# Reading the Interface Between a Helical Binder and Kinesin Light Chain

The target is kinesin light chain from Pleosporales, and its site poses a mixed chemical problem. Greasy and aromatic residues (W6, I10, F13, W18) lie close to charged ones (R2, K7, D15, E67) and to a polar stretch (S45, N49, S52, N56). A binder has to bury the first group without leaving the others unsatisfied.

The binder is a 90-residue helical protein. Every replacement below is made in the binder, each time on the parent sequence, meaning the best design so far. Structures and outcomes alike are computed, not measured, and only experiments could confirm them.

Target, kinesin light chain: MRALIWKCAITLFSDGRWKEAEDLFEQELQTRKRVLGDEHPHTLSSIGNLASTYGNQGRWKEAEELEVQVMEARKRVLGNEHPHTLTSIDNLA

Starting binder, the first parent sequence: SSEKAKRYKELRKKIDKLSTVESMEEFHDSINLEDMKIVAQILADKFVEKRRKKGVSEKQIEKEKKLVKKIGENMVIDKATDELEKELNQ

Modelled complex:
Amino acid sequence: MRALIWKCAITLFSDGRWKEAEDLFEQELQTRKRVLGDEHPHTLSSIGNLASTYGNQGRWKEAEELEVQVMEARKRVLGNEHPHTLTSIDNLA
Amino acid sequence: SSEKAKRYKELRKKIDKLSTVESMEEFHDSINLEDMKIVAQILADKFVEKRRKKGVSEKQIEKEKKLVKKIGENMVIDKATDELEKELNQ
């Protein structure tokens, strides 16, 4: 189930159905917050995905603020032991 | 690079055949982190191909691809997190 949301969202994006893809990521985020908690790594990824849909709407400042929050939360939650902690830092450069 | 190109073709064929929830779950469970990185690239490529076929300008496609790439990176991070949790529970 979890991996399917990204495939569905990218398919919707490719069809020009931007609002439907945003709604999908918003639903994913709310479910993950309820089931896994606000700072679970999968919840943080859902916030990042939603931030990307804000970029498509021209809301670049909001998207950047969310990406910074995701990066900082990932450092707290995943630490140096996670092989991809640095990926979020590259998003700010 | 020829090994990565061979894996790309193999994974892309599998992705093109996914049609049910069960097959998608089996696929997700069957690939490792390095494969998931390749899958993210495959999905970005398929996105670009479809937008180009619809006649979207290359300038607009480049902007859209950056957003899709970020979504794919989050997919890779989730896979890495799942693999780490599996190792810690062993």

## Helix 3 beside S14, helix 4 beside H42

Trial 1. Should I prioritize R51D + L84M when choosing which binders to make?

Prediction: no particular reason; binding is about the same, and the parent sequence stays. On helix 3, the R51 side chain hydrogen-bonds to the backbone of the target's S14 and rests against it. On helix 4, L84 packs against target H82. Neither D51 nor M84 keeps a steady contact. The modelled binder also shifts, and M24 and F27 now reach target W6, which may offset the loss.

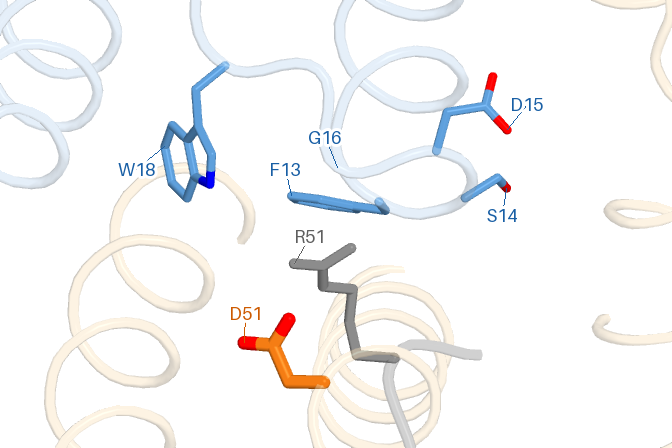
R51D, with the old side chain in gray, the new one in orange and target residues F13, S14, D15, G16 and W18 in blue. The close-ups each come from a single predicted structure, whose polar contacts are dashed; the discussion ignores those that don't recur across predictions.

Trial 2. Is T20S likely to make the binder stickier toward the target?

Prediction: no, stickiness is likely about unchanged, and the parent sequence stays. Position 20 is in the loop before helix 2, and neither threonine nor serine holds a steady contact with the target. Serine keeps the hydroxyl and drops only a methyl group, so a small effect is unsurprising.

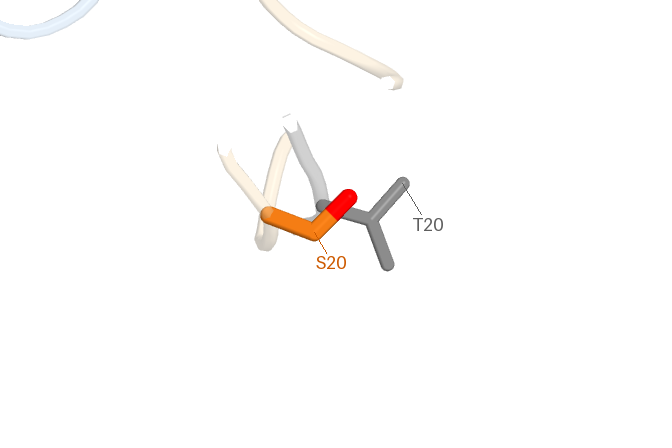
T20S, with no target residue close enough to be drawn.

Trial 3. Which direction does the affinity for the target move with M75V + D78M?

Prediction: sharply downward, so the parent sequence stays. Both positions are on helix 4. M75 packs on target W6; D78 touches W6 and H42, forms a salt bridge with R32 and hydrogen-bonds to S45. With the pair in place, the model gives no trustworthy placement, so the new contacts can't be read. Methionine cannot replace the charge of D78, a likely part of the problem, but the two changes are not separated.

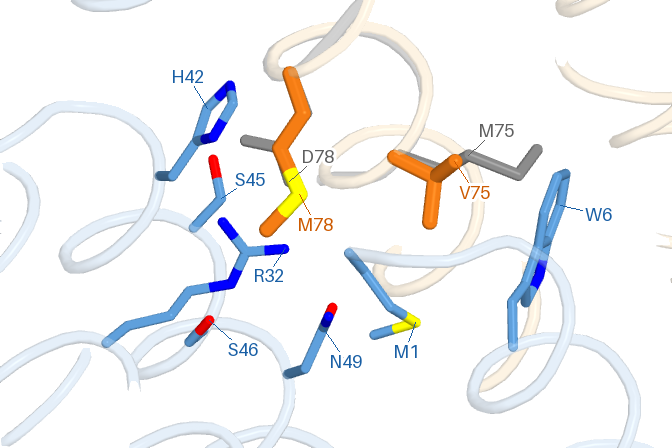
M75V and D78M, near target residues M1, W6, R32, H42, S45, S46 and N49.

Trial 4. Does E25D + K50P reduce binding to the target?

Prediction: yes, it reduces it, and the parent sequence stays. On helix 2, the E25 side chain hydrogen-bonds to the backbone of target M1, while D25 only packs there. On helix 3, K50 packs on target S14 and pairs with D15; P50 keeps the packing alone. Proline brings no positive charge and fits poorly inside a helix, which may contribute, though the pair hides each share.

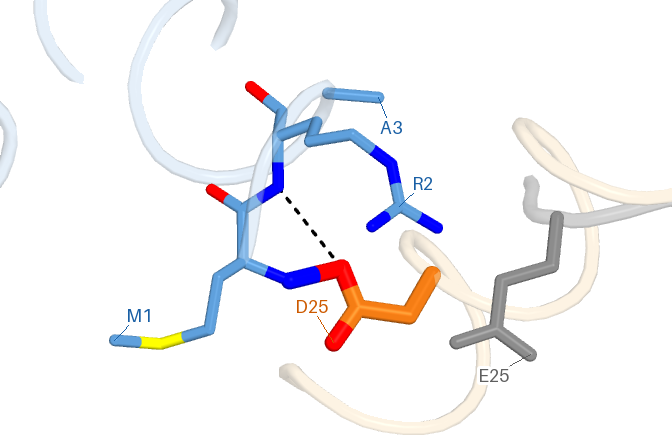
E25D, near target residues M1, R2 and A3.

## The target's first residues and both ends of helix 4

Trial 5. How would you characterise the impact of V21D on the bound state?

Prediction: the bound state is stabilised, and V21D is carried into the parent sequence. At the start of helix 2, V21 packs on target M1 and L4; D21 makes no steady contact at all. The contacts therefore don't explain the gain. An acid near the target's basic R2 and K7 may be favorable at a distance, but that is only a possibility.

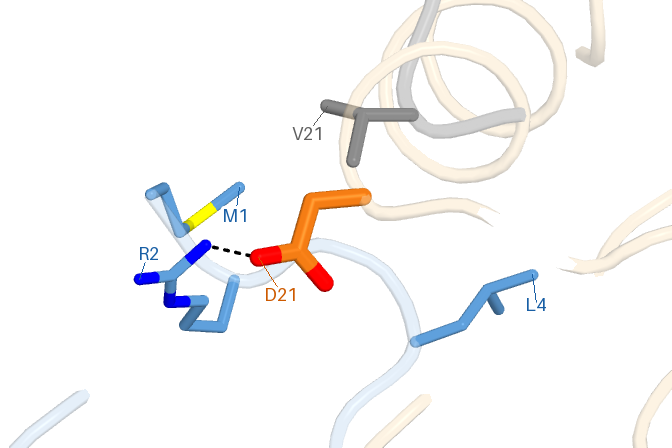
V21D, near target residues M1, R2 and L4.

Trial 6. Should I prioritize K54E + L84Y when choosing which binders to make?

Prediction: no particular reason; binding is about the same, and the parent sequence stays. On helix 3, the K54 side chain hydrogen-bonds to the backbone of target S14 and forms a salt bridge with D15. E54, carrying the same charge as D15, only grazes it. On helix 4, Y84 still packs on H82, as L84 does. Elsewhere D21 gains a salt bridge with target K7, which may make up for the loss.

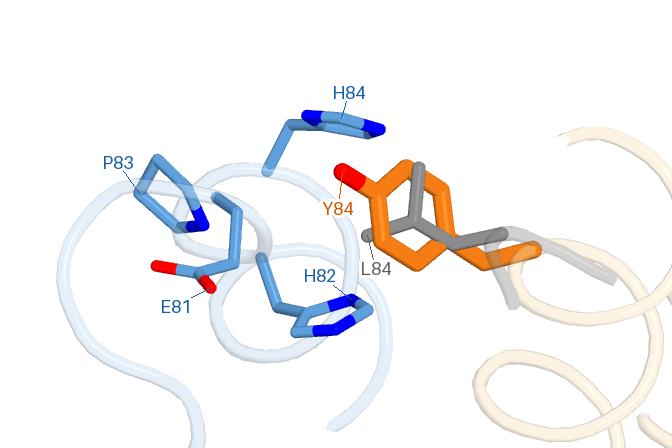
L84Y, near target residues E81, H82, P83 and H84.

Trial 7. Is V76Y + D78L likely to make the binder stickier toward the target?

Prediction: no, likely far less sticky, so the parent sequence stays. On helix 4, V76 packs on target I89, while D78 pairs with R32, packs on H42 and hydrogen-bonds to S45. The model again fails to place the altered binder reliably. Leucine cannot form the salt bridge or the hydrogen bond, a plausible cause, but V76Y could share the blame.

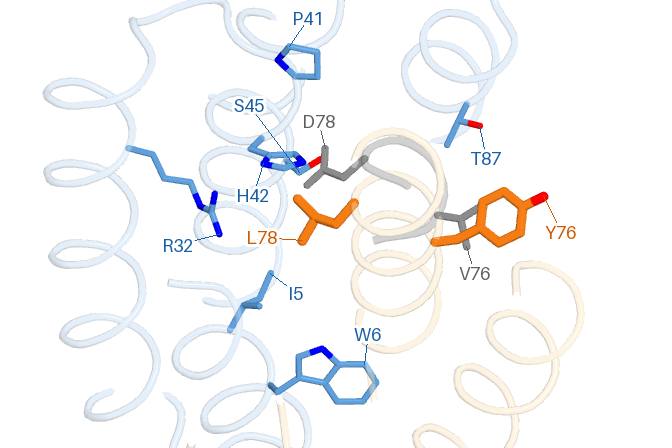
V76Y and D78L, near target residues I5, W6, R32, P41, H42, S45 and T87.

## The S52 surface and the edge at R2

Trial 8. Which direction does the affinity for the target move with L67S + K70M?

Prediction: upward, and both replacements join the parent sequence. On helix 4, L67 packs on target S52, G55, N56 and W60. S67 packs on F13 and S52, and its side chain hydrogen-bonds to the S52 backbone and to N56. K70 hardly meets the target, whereas M70 packs on A51, S52 and E67. Serine's polarity probably suits its polar neighbours, but the pair shares the credit.

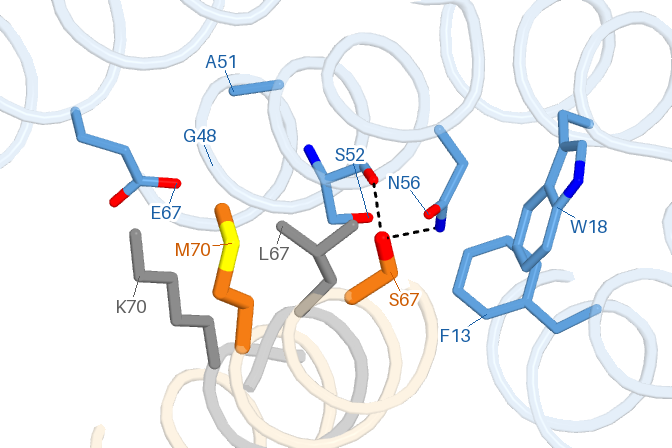
L67S and K70M, near target residues F13, W18, G48, A51, S52, N56 and E67.

Trial 9. Does L18M + A80R reduce binding to the target?

Prediction: yes, it reduces it, and the parent sequence stays. In the loop before helix 2, M18 still packs on target W6, just as L18 does. On helix 4, A80 has no steady contact and R80 gains packing on H82. Nothing is visibly lost, so the contacts leave the drop unexplained.

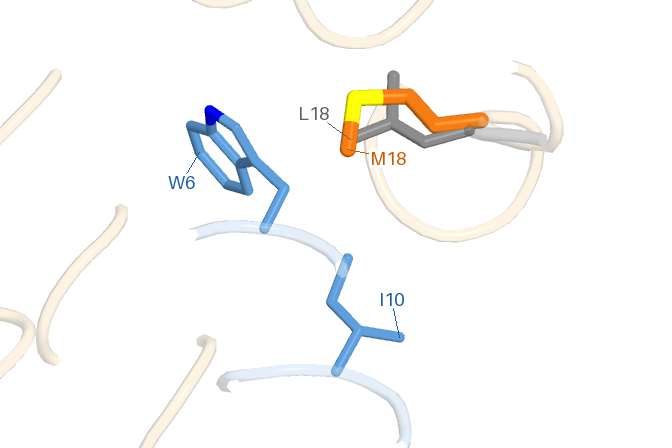
L18M, near target residues W6 and I10.

Trial 10. How would you characterise the impact of D21E + E25D on the bound state?

Prediction: the bound state is destabilised, and the parent sequence stays. Both positions are on helix 2. D21 packs on target A3 and pairs with K7; E21 keeps only the packing. The E25 side chain pairs with R2 and hydrogen-bonds to the backbones of M1, R2 and A3; D25 keeps only the bond to A3. Charge is the same throughout, so side-chain length probably matters at one or both positions.

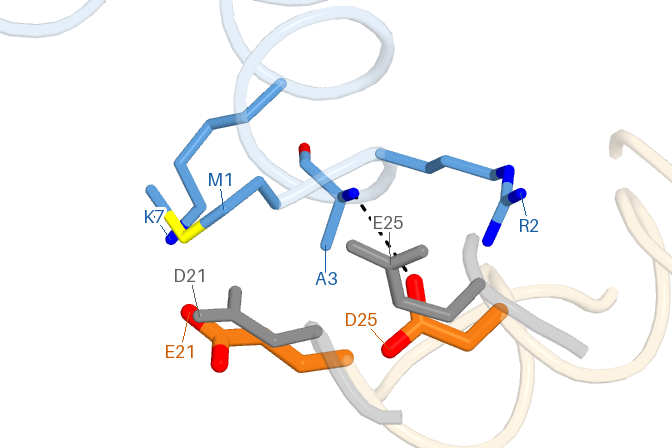
D21E and E25D, near target residues M1, R2, A3 and K7.

## The aromatic surfaces at W6 and W18

Trial 11. Should I prioritize F27L + E64M when choosing which binders to make?

Prediction: no, deprioritize it; binding falls by a wide margin, and the parent sequence stays. On helix 2, both F27 and L27 pack on target W6, but leucine has no aromatic ring to offer. On helix 4, E64 packs on W18 and N56, and M64 keeps only W18. Losing the ring may hurt, though this pair cannot show which change matters more.

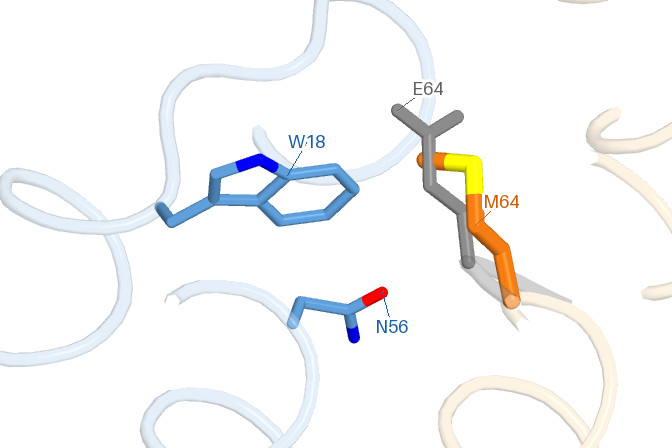
E64M, near target residues W18 and N56.

Trial 12. Is V39A likely to make the binder stickier toward the target?

Prediction: no, stickiness is likely about unchanged, and the parent sequence stays. On helix 3, V39 packs on target W6, and the smaller A39 still does. Around it, L18 leaves W6 and E25 loses hydrogen bonds to the backbones of R2 and A3, while H28 gains W6 and L43 gains I10. These shifts may roughly cancel.

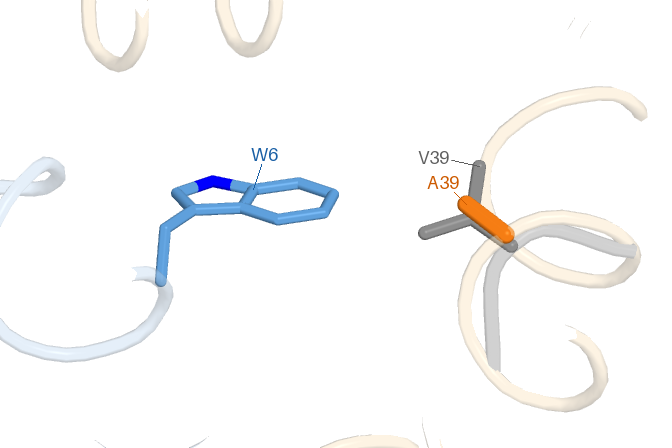
V39A, near target residue W6.

Trial 13. Which direction does the affinity for the target move with L18W?

Prediction: sharply downward, so the parent sequence stays. L18 packs on target W6, but W18 packs on K7 instead. D21 then loses its salt bridge with K7, and F27 comes away from W6. The likely reason is size: tryptophan is much bulkier than leucine and seems to disturb its neighbours.

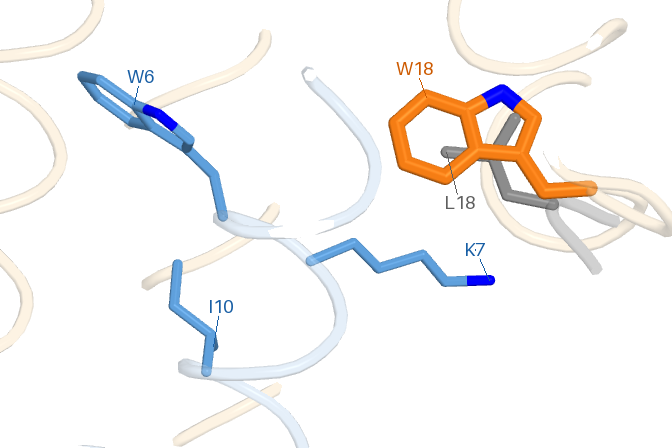
L18W, near target residues W6, K7 and I10.

Trial 14. Does L43K reduce binding to the target?

Prediction: yes, it reduces it greatly, and the parent sequence stays. On helix 3, L43 packs on target W6 and A9, while K43 keeps only W6. L18 and M24 also lose their hold on W6. A charged side chain is probably a poor substitute for a greasy one here.

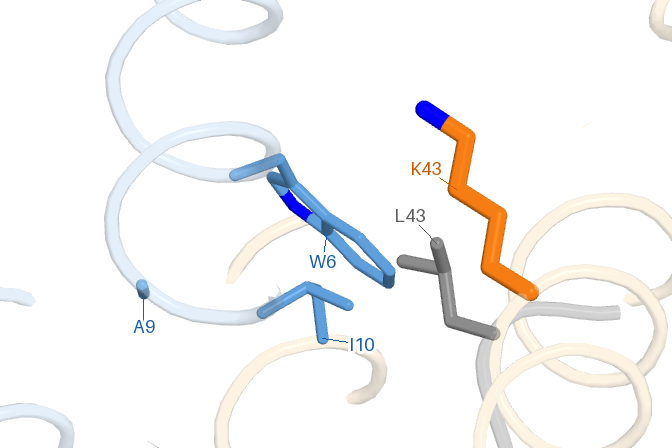
L43K, near target residues W6, A9 and I10.

Trial 15. How would you characterise the impact of K37I + L43Y on the bound state?

Prediction: the bound state is strongly destabilised, and the parent sequence stays. On helix 3, K37 packs on target L92, which I37 only grazes. L43 packs on W6 and A9, but Y43 has no steady contact. Tyrosine is larger than leucine and carries a polar hydroxyl, so it probably fits badly, though K37I may add to the loss.

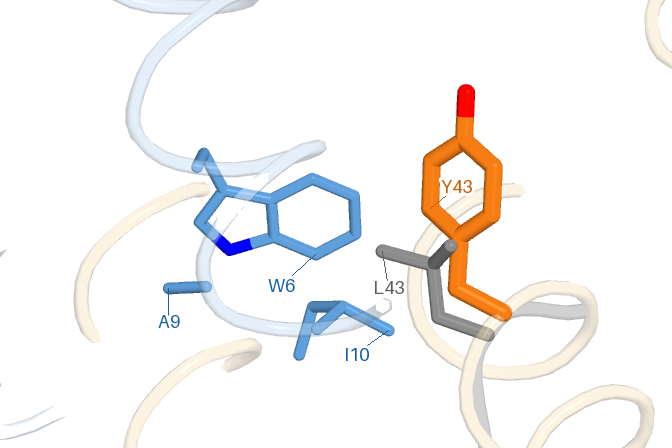
L43Y, near target residues W6, A9 and I10.

Trial 16. Should I prioritize E25Y + F27V when choosing which binders to make?

Prediction: no, deprioritize it; binding falls steeply, and the parent sequence stays. On helix 2, E25 pairs with target R2 and hydrogen-bonds to nearby backbones, whereas Y25 only brushes A3. F27 packs on W6, and V27 does not reach it steadily. The modelled binder shifts as well. Lost charge and lost aromatic surface are both plausible causes, and the pair does not separate them.

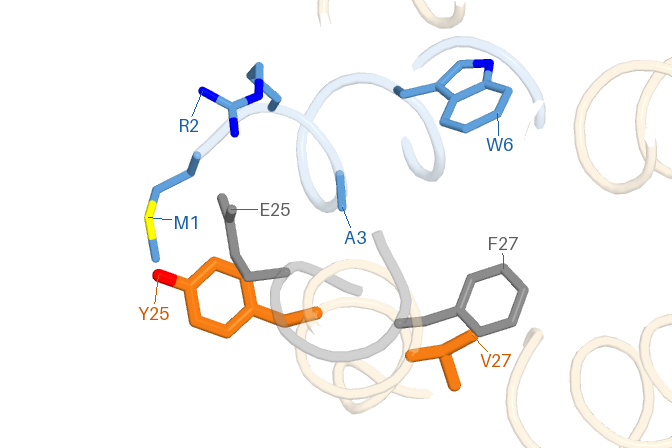
E25Y and F27V, near target residues M1, R2, A3 and W6.

## From R2 across to E67

Trial 17. Is H28D likely to make the binder stickier toward the target?

Prediction: no, likely less sticky, so the parent sequence stays. On helix 2, H28 packs on target R2 and hydrogen-bonds to W6. D28 keeps both and adds a salt bridge with R2 and packing on W6. Locally that looks richer, so the contacts at this position do not explain the drop. Small losses nearby, such as M24 leaving A3, may play a part.

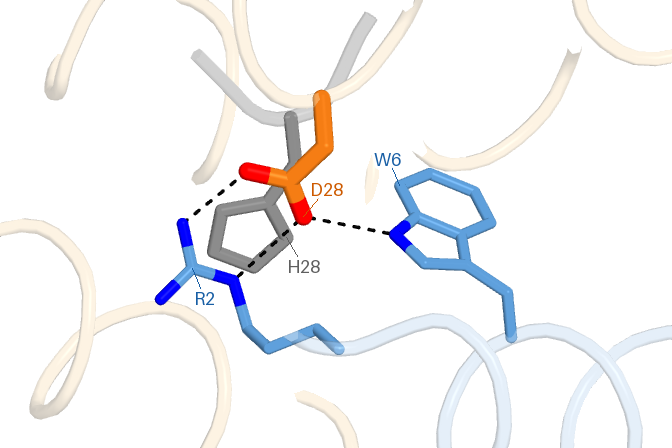
H28D, near target residues R2 and W6.

Trial 18. Which direction does the affinity for the target move with K50R + M70G?

Prediction: nowhere; it stays about where it is, and so does the parent sequence. On helix 3, R50 keeps both the packing on target S14 and the salt bridge with D15, as expected when one basic residue replaces another. On helix 4, M70 packs on A51, S52 and E67, while G70 barely meets S52. Perhaps the M70 packing contributes little, unless R50 compensates.

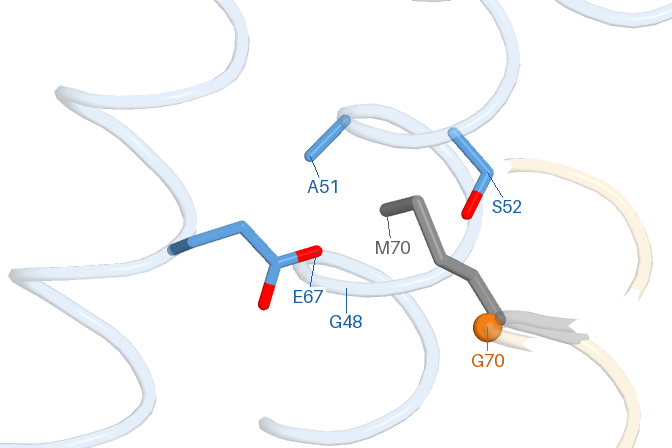
M70G, near target residues G48, A51, S52 and E67.

Trial 19. Does S67Y + M70K reduce binding to the target?

Prediction: no, it increases it, and both replacements join the parent sequence. On helix 4, Y67 packs on target S52, G55 and N56, and its backbone hydrogen-bonds to S52. The serine's side-chain hydrogen bonds are gone. K70 packs on E67 and forms a salt bridge with it, which M70 cannot do. The larger aromatic surface and the matched charge both look helpful, but they arrive together.

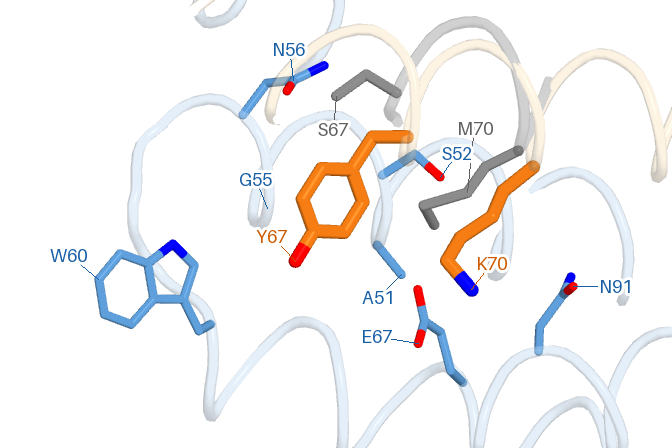
S67Y and M70K, near target residues A51, S52, G55, N56, W60, E67 and N91.

That parent sequence is the best overall, with predicted binding far stronger than the starting design's. It differs from the start at only two positions, V21D and L67Y, because position 70 has returned to its original lysine.

Best binder: SSEKAKRYKELRKKIDKLSTDESMEEFHDSINLEDMKIVAQILADKFVEKRRKKGVSEKQIEKEKKYVKKIGENMVIDKATDELEKELNQ

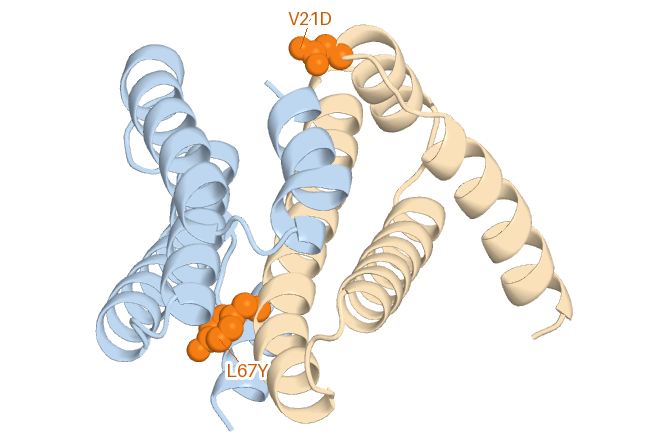
The whole complex, target in pale blue and binder in pale orange, with the side chains that differ from the start, D21 and Y67, as orange spheres.

## What this target wants from a binder

The predictions favor a greasy surface around the target's W6, built from L18, M24, F27, V39 and L43. Position 43 wants leucine: lysine alone costs a great deal, and tyrosine does too in a pair. Position 18 should not become tryptophan. Position 39 tolerates alanine. An aromatic at 27 looks wise, though both of its replacements were tried with partners.

Near the target's basic R2 and K7, the predictions favor acids of the right length. Aspartate at 21 is a gain on its own. Glutamate at 25 is worth keeping, since every trial that replaces it does worse, always alongside another change. More acid is not automatically better, as H28D shows.

On helix 4, D78 serves H42 and S45 and is best kept, although both trials against it include a partner. Across from S52, G55 and N56, tyrosine at 67 is favored, with lysine at 70 facing E67; how the two share the benefit is unresolved.

Beside S14 and D15, a basic residue at 50 is a sound choice and proline a risky one. Positions 51 and 54 seem more forgiving, as their charge reversals leave predicted binding about level in paired trials. Above all, avoid judging a replacement by its own contacts alone: V21D gains without any, and H28D loses despite adding some.